Minibinder design against an Actinopolyspora transcriptional repressor

The binder covers a mostly helical surface of a transcriptional repressor from Actinopolyspora, bordered by strand and loop residues. The patch mixes acidic and basic side chains with exposed nonpolar and aromatic ones. All structures and outcomes described here come from model predictions, and none has been measured.

Target sequence: MRMTPQRQLVLDSVRELAHATPEQVCKHIQRTAPTVNITTVYRALDLLEELGLVRHTHLGHGAPTYSVEEHEHVHLVCHRCGDIDEVPCELLDELGKSLDRERGFALDATHLALSGTCGKCRTAGEEDRSTSEDRPPRDT

Starting binder, 64 residues: SLAYLFSLLESEEEFERVEGMLMEAYRYARRRGASPEVMAFIDYAFETLHAQLEEYRRRRARQQ

The predicted pose of the binder on its target:
């Protein structure tokens, strides 16, 4: 979405600290960008959470601490062109449930990259080959 | 005053709890489209809490 330099600094700070309150993020950033104030930080944290890049948790009775969503996206790697796309890990929810139910296997989406062929490469390949019978033919 | 009230907090944990309350208030007010005056008060509260936490830490450091 709209990643400003200040929002990137906040995200990087949360990543480095692993778990941080807005005050801790603010102090961390001020070591290299002293003009950043607490209002910039908590506003950025709220926006980053809306974007799904960080999340907050309550540890004990203290302020919410923020951490980077470590398994927010799964990488799709095209083996034809090398392009890398990122999709939400929620796309794998049904697969994860099936693996857990059928095998007792807990899928770890944070360490998963899926290999395949991107849409551009597939379209180029389909123009060179006959059509698949996977789908209904066109109305002609 | 808000500064006086925050000056009565006696631990890092209490400051952190109030910070969490302000963060929730900010999230709620922003999603509801609160007036600029309400949003400015929340900013003031955050700044005041931060200043009082810094003063609390300075007092602790002087104990040595």
């Amino acid at each position: 979405m709209r990643m400003t330099p200040q929002r990137q600094l906040v995200l990087d700070s949360v990543r480095e600290l692993a778990h941080a309150t807005p005050e801790q993020v603010c102090k961390h950033i001020q070591r290299t960008a002293p003009t950043v104030n607490i209002t910039t930080v908590y506003r950025a944290l709220d926006l980053l959470e809306e974007l799904g890049l960080v999340r907050h948790t309550h540890l004990g009775h203290g302020a919410p601490t923020y951490s980077v969503e470590e398994h927010e996206h799964v990488h799709l790697v095209c083996h034809r062109c090398g392009d890398i796309d990122e999709v939400p890990c929620e796309l794998l929810d049904e697969l994860g449930k099936s693996l857990d139910r059928e095998r007792g296997f807990a899928l770890d989406a944070t360490h998963l990259a899926l290999s395949g062929t991107c849409g551009k490469c597939r379209t180029a390949g389909e123009e060179d080959r006959s059509t698949s019978e996977d789908r209904p033919p066109r109305d002609t | 005053s808000l500064a006086y009230l925050f000056s009565l907090l006696e631990s890092e944990e209490e400051f952190e709890r109030v910070e969490g309350m302000l963060m929730e208030a900010y999230r709620y007010a922003r999603r509801r489209g609160a007036s600029p005056e309400v949003m400015a008060f929340i900013d003031y509260a955050f700044e005041t809490l931060h200043a009082q936490l810094e003063e609390y830490r300075r007092r602790r450091a002087r104990q040595q």

The binder meets the target through its second and third helices. Each design is made from the current lead and compared with it, beginning with the starting binder. Mutations always refer to binder positions.

Design 1. The complex with G20I/E24Q is likely looser than with the current lead. In helix 2, binder Gly20 only grazes target Ala63 and Pro64, and binder Glu24 only grazes target His56. The mutant has no reliable predicted placement. A branched isoleucine may crowd the target's loop, but its effect cannot be separated from the loss of charge at position 24.

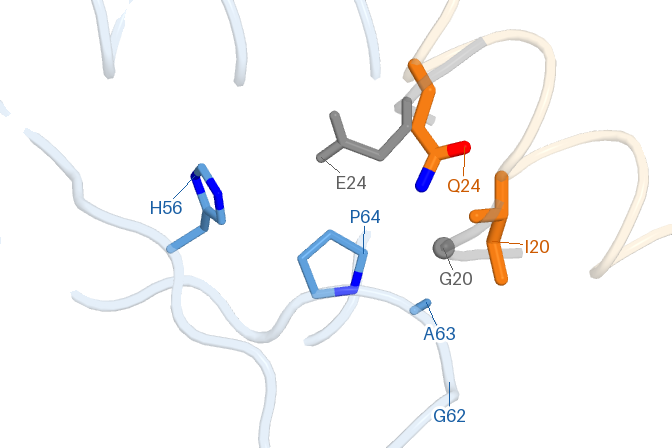
G20I/E24Q near target His56, Gly62, Ala63 and Pro64, with old side chains gray, new ones orange and target residues blue. Each close-up shows one of several predicted models, with close polar atoms joined by dashes; some don't hold up in repeat predictions, and the text doesn't count them.

Design 2. Under E47R, the interface is predicted to weaken. Binder Glu47, in helix 3, rests against target Ile38 and Thr39, whereas the arginine version cannot be placed with confidence. A longer, positive side chain may be a poor match for this end of a target helix that also carries Arg43.

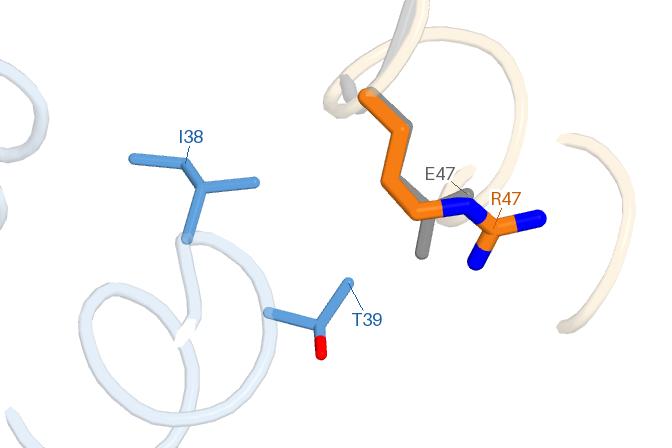
E47R with target Ile38 and Thr39.

Design 3. E16Y is predicted to make the binder much stickier toward the target. Binder Glu16, in helix 2, touches only target Ala63. Tyrosine keeps that contact, spreads across target Thr21, Glu23 and Gln24, and hydrogen-bonds to Glu23, while binder Met23 gains packing against target Pro22. The ring probably supplies a broad packing surface, and a hydrogen-bond donor suits this acidic neighborhood better than another negative charge. This design becomes the current lead.

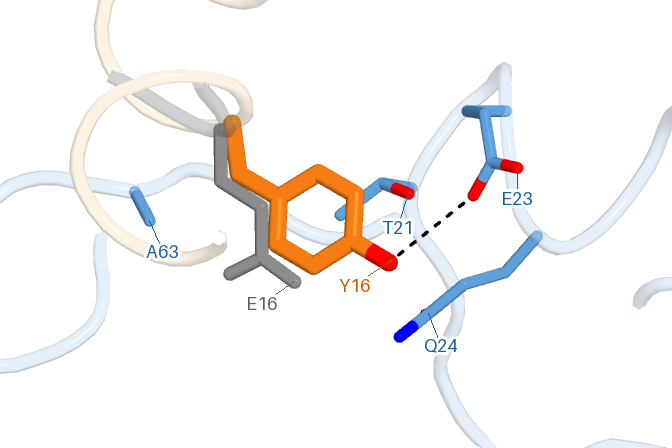
E16Y with target Thr21, Glu23, Gln24 and Ala63.

Design 4. With E19W, the complex is likely far looser than with the current lead. Binder Glu19, in helix 2, lies against target Pro22 and Glu23 and hydrogen-bonds to the backbone of Glu23. The mutant yields no trustworthy binding arrangement. A carboxylate is well suited to accept a bond from an exposed backbone amide at the start of a helix, a job the bulky indole cannot do.

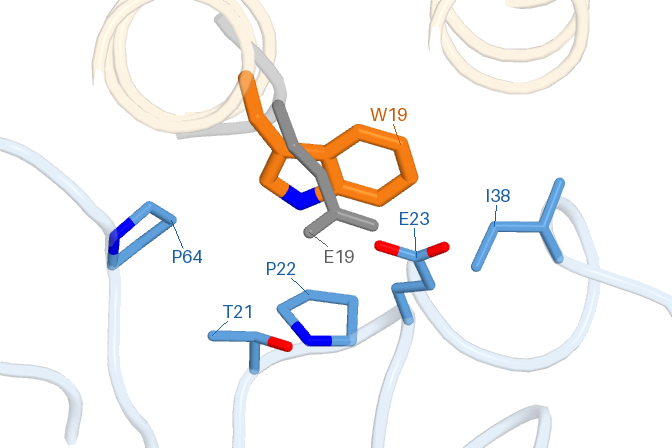
E19W with target Thr21, Pro22, Glu23, Ile38 and Pro64.

Design 5. Under D43N, the modelled interface becomes much weaker. Binder Asp43, in helix 3, packs against target Thr39, hydrogen-bonds to target Tyr42 and forms a salt bridge with target Arg43. With asparagine, the model finds no dependable fit. Since the amide is nearly the same size, the negative charge is probably what matters.

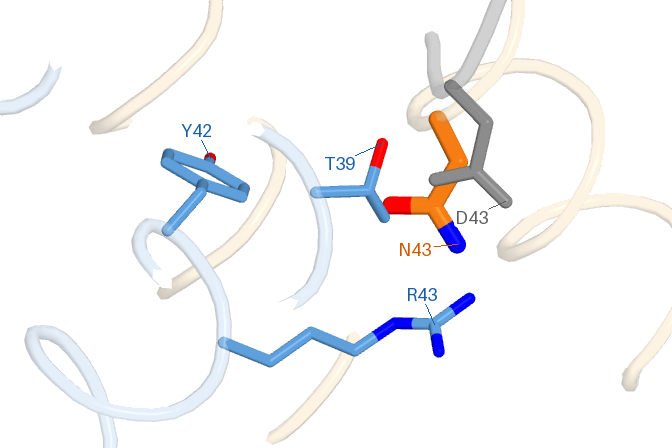
D43N with target Thr39, Tyr42 and Arg43.

Design 6. M39F is expected to leave the binder stickier toward the target. Binder Met39, in helix 3, makes no consistent target contact, and phenylalanine just brushes target Tyr42 and Arg43. So light a touch hardly explains the gain, although the ring might fill the rim of the interface or steady the binder's helices. The current lead now carries E16Y/M39F.

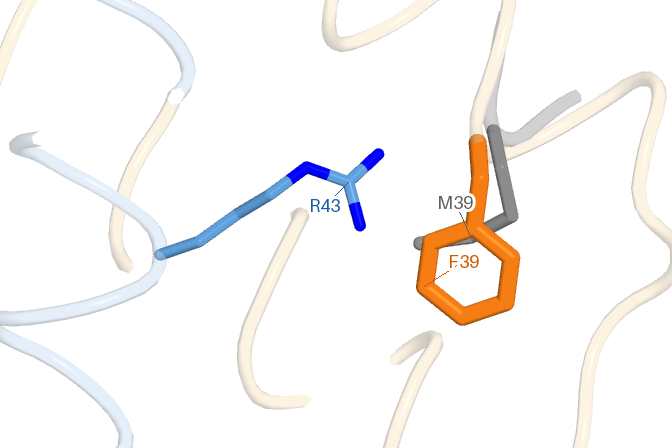
M39F with target Arg43.

Design 7. The complex with E24L/L53Y is likely much looser than with the current lead. Binder Glu24 sits at the fringe by target His56, and binder Leu53, in helix 3, packs against target Glu23. The mutant's position on the target is uncertain. Tyrosine may be too large at 53, or removing the acid at 24 may be costly, and the paired change cannot distinguish these.

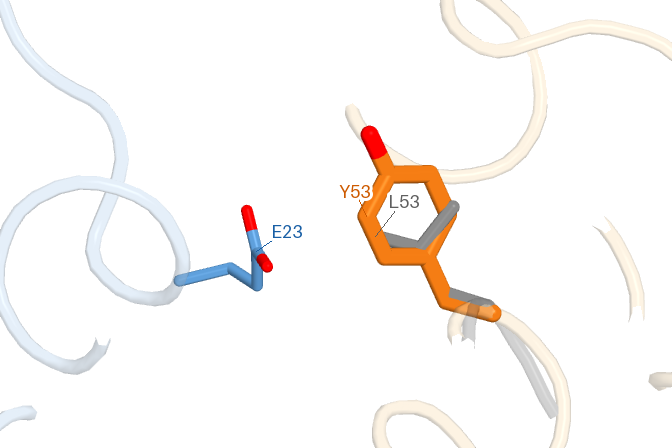
L53Y with target Glu23.

Design 8. Under E19W, now added to the lead containing Phe39, the interface is again predicted to be far weaker. Binder Glu19 is removed from its place against target Pro22 and the Glu23 backbone, and no convincing complex emerges. Phe39 apparently cannot make up for that loss.

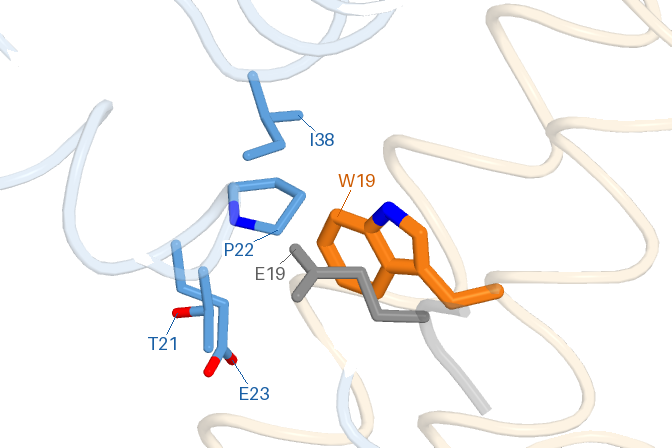
E19W with target Thr21, Pro22, Glu23 and Ile38.

Design 9. In the model, Y16Q/E19A renders the binder much less sticky. It removes the ring of binder Tyr16 from target Thr21, Glu23, Gln24 and Ala63, along with the bond from binder Glu19 to the target backbone. The mutant has no well-defined placement. Both mutations strip the same patch, and neither can be blamed individually.

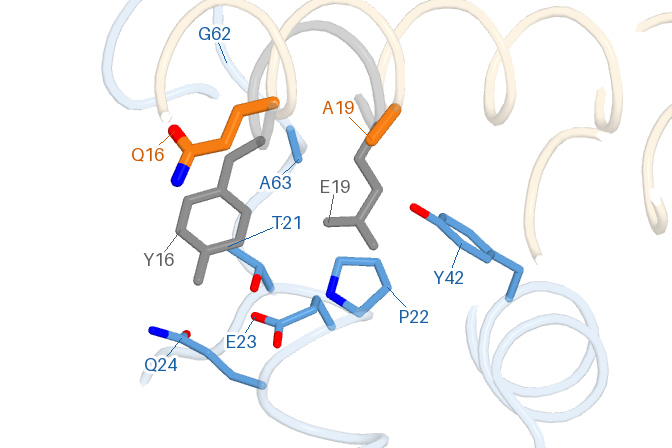
Y16Q/E19A with target Thr21, Pro22, Glu23, Gln24, Tyr42, Gly62 and Ala63.

Design 10. The complex with E24Y is likely looser than with the current lead. Binder Glu24 has only a glancing contact with target His56, and tyrosine makes no lasting contact at all. That small difference does not explain the outcome. Designs 1 and 7 also remove this acid, so its charge may help indirectly, but only this design isolates the position.

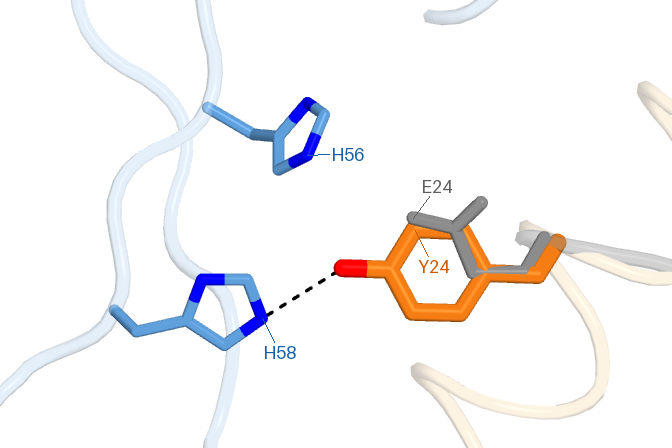
E24Y with target His56 and His58.

Design 11. Under F46L, the computed interface becomes much weaker. Binder Phe46, in helix 3, packs against target Ile38 and Tyr42, while leucine reaches only Tyr42 and the binder shifts. Binder Tyr16 loses its hold on target Thr21 and Glu23, including the hydrogen bond, and meets target Gly62 instead. Binder Glu19 gains packing and a hydrogen bond with target Tyr42. The phenyl ring seems to help seat the whole binder.

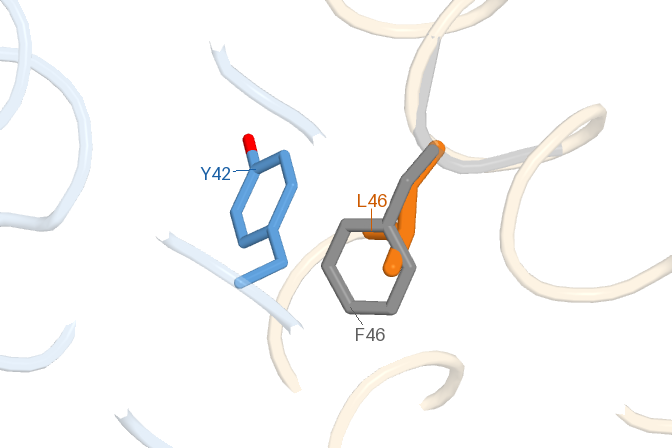
F46L with target Tyr42.

Design 12. M23I is predicted to make the binder far less sticky. Binder Met23, in helix 2, nestles against target Pro22 and Tyr42, and the isoleucine version cannot be positioned reliably. Both residues are hydrophobic, so shape is the likely issue: methionine is long and flexible, whereas isoleucine branches close to the backbone.

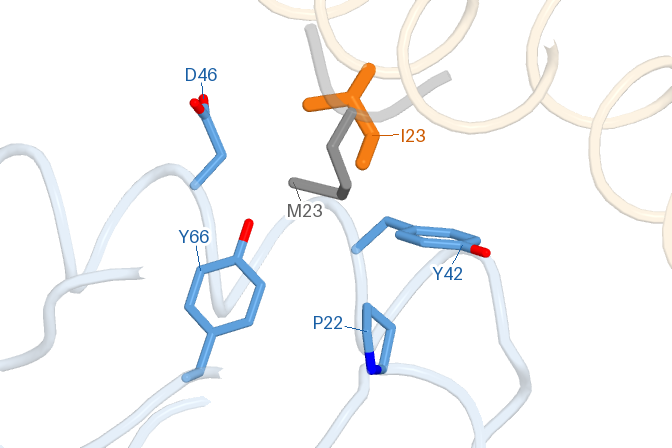
M23I with target Pro22, Tyr42, Asp46 and Tyr66.

Design 13. With Y16H, the complex is likely looser than with the current lead. Histidine still packs against target Thr21 and Glu23, but gives up tyrosine's contacts with target Gln24 and Ala63. Its hydrogen bond goes to Thr21 instead of Glu23. The smaller ring appears to do only part of tyrosine's job.

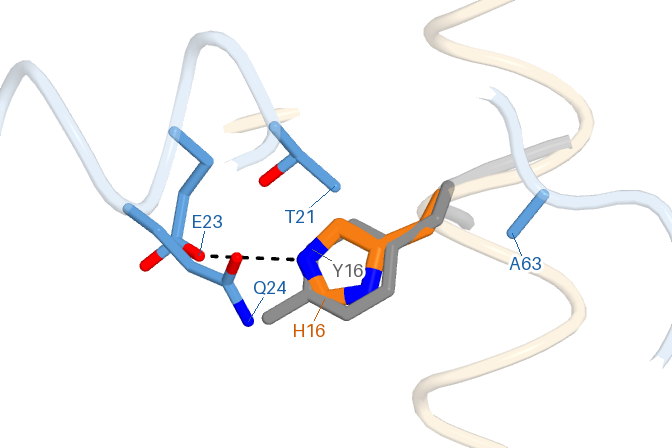
Y16H with target Thr21, Glu23, Gln24 and Ala63.

Design 14. Under E13H, the interface is expected to be about as strong as before. Binder Glu13, in helix 2, rests on target His61, and histidine rests on neighboring target Gly62 and Ala63 instead. Trading one peripheral loop contact for another seems to matter little, and the current lead keeps Glu13.

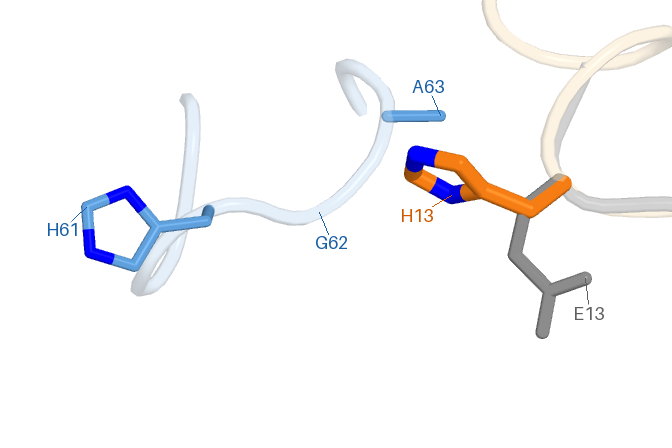
E13H with target His61, Gly62 and Ala63.

Design 15. F46M leaves the binder much less sticky in the prediction. Methionine touches target Ile38 and Tyr42, just as phenylalanine does. Nearby, binder Asp43 and Glu47 lose their packing against target Thr39, though Glu47 gains a hydrogen bond to it. Together with the leucine result, this suggests that the position needs a flat, rigid ring and that hydrophobic contact alone is insufficient.

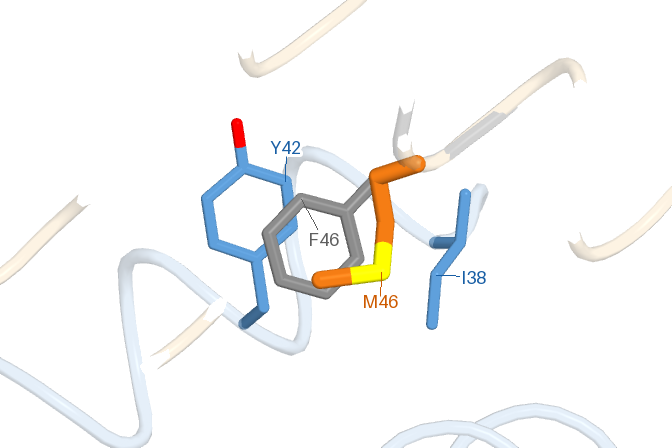
F46M with target Ile38 and Tyr42.

Design 16. The complex with Y16E, which restores the starting residue, is likely far looser than with the current lead. Glutamate merely skims target Gly62 and Ala63, abandoning tyrosine's packing on target Thr21, Glu23 and Gln24 and its bond to Glu23. Binder Met23 picks up a contact with target Pro64, apparently to little benefit. The reversal supports the value of a large ring with a donor here.

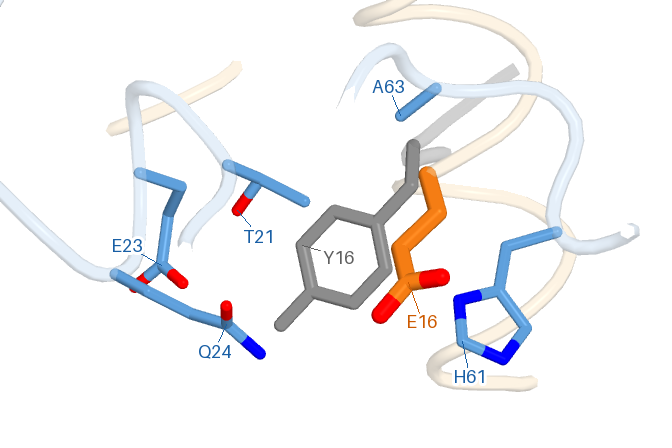
Y16E with target Thr21, Glu23, Gln24, His61 and Ala63.

Design 17. Under E12D/R30K, the interface is predicted to strengthen. Both positions lie in helix 2. Binder residue 12 has no persistent target contact as either acid, and binder Lys30 keeps the salt bridges that Arg30 makes with target Asp46 and Glu50. The contacts do not account for the gain, and neither mutation is tested alone. Both are carried into the current lead.

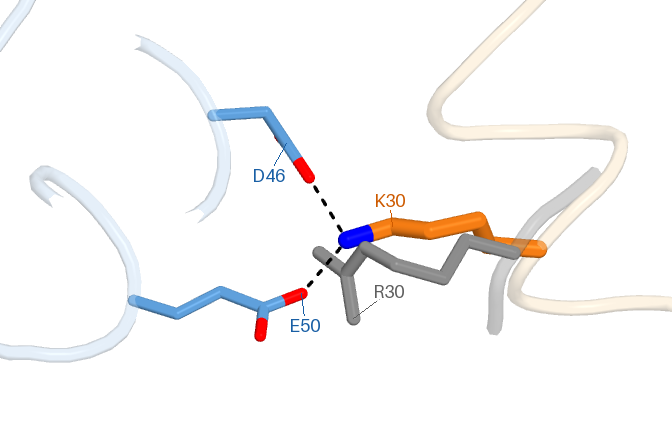
R30K with target Asp46 and Glu50.

Design 18. H50M is expected to render the binder less sticky. Binder His50, in helix 3, packs against target Glu23 and Ile38. Methionine does likewise, while binder Arg17 loses its contact with target Ala63. A polar ring may suit this partly charged spot better than a flexible nonpolar chain, though the contacts offer little evidence.

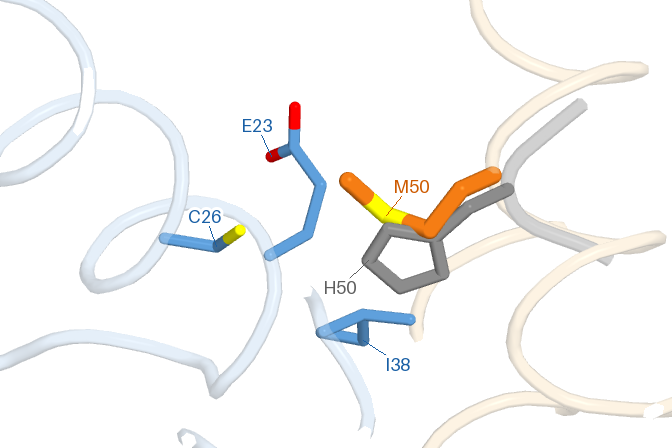
H50M with target Glu23, Cys26 and Ile38.

Design 19. With E19W on the updated lead, the complex is likely much looser. Here tryptophan has a modelled position against target Pro22, Tyr42 and Pro64, but lacks glutamate's bond to the target Glu23 backbone. Binder Tyr16, Arg17 and Met23 lose contact with target Gln24, Ala63 and Pro22, respectively. Binder Glu13 gains target His61, and binder Tyr16 gains target Pro64. The extra packing apparently cannot offset the lost bond and the disturbed neighbors.

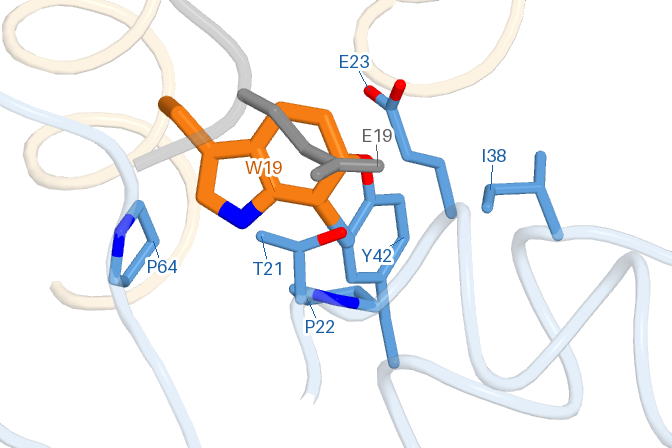
E19W with target Thr21, Pro22, Glu23, Ile38, Tyr42 and Pro64.

The best design overall is design 17, carrying E12D/E16Y/R30K/M39F. It is predicted to bind far better than the starting binder, and its interface is modelled with confidence.

Final binder: SLAYLFSLLESDEEFYRVEGMLMEAYRYAKRRGASPEVFAFIDYAFETLHAQLEEYRRRRARQQ

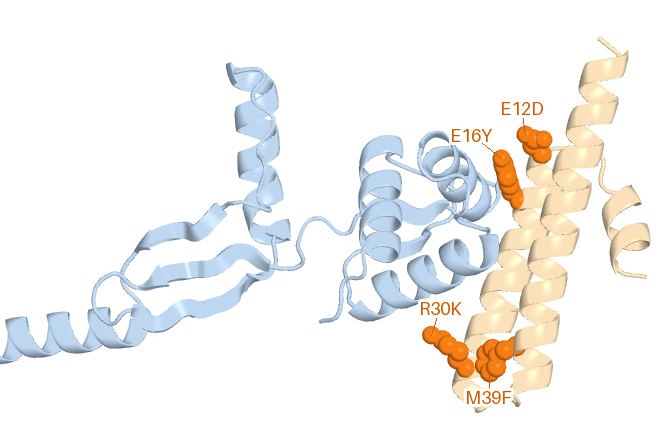
The whole final complex, with the target pale blue, the binder pale orange and side chains that differ from the start as orange spheres.

The predictions favor a binder that grips the target's Thr21 to Gln24 stretch with a tyrosine at position 16 and a backbone-bonding glutamate at 19. Against target Pro22, Ile38 and Tyr42, they favor a flexible methionine at binder position 23 and a phenylalanine ring at 46. Binder Asp43 supplies the negative charge facing target Arg43. The binder's Glu24, Glu47 and His50 are preferred to the replacements tried, and its Phe39 helps at the rim, while position 13 accepts glutamate or histidine.

In the final model, the target's acidic groups meet basic binder residues: Lys30 pairs with target Asp46 and Glu50, Arg27 with target Asp46 and Glu49, and Arg57 with target Glu23. Binder Tyr26 lies across target Tyr42, Arg43 and Asp46. Of these binder positions, only 30 is varied, and it stays basic.

The predictions argue against tryptophan at binder position 19, isoleucine at 23, a neutral amide at 43 and a positive charge at 47. They also disfavor giving up the large aromatic rings at 16 and 46, even when the replacement touches some or all of the same target residues.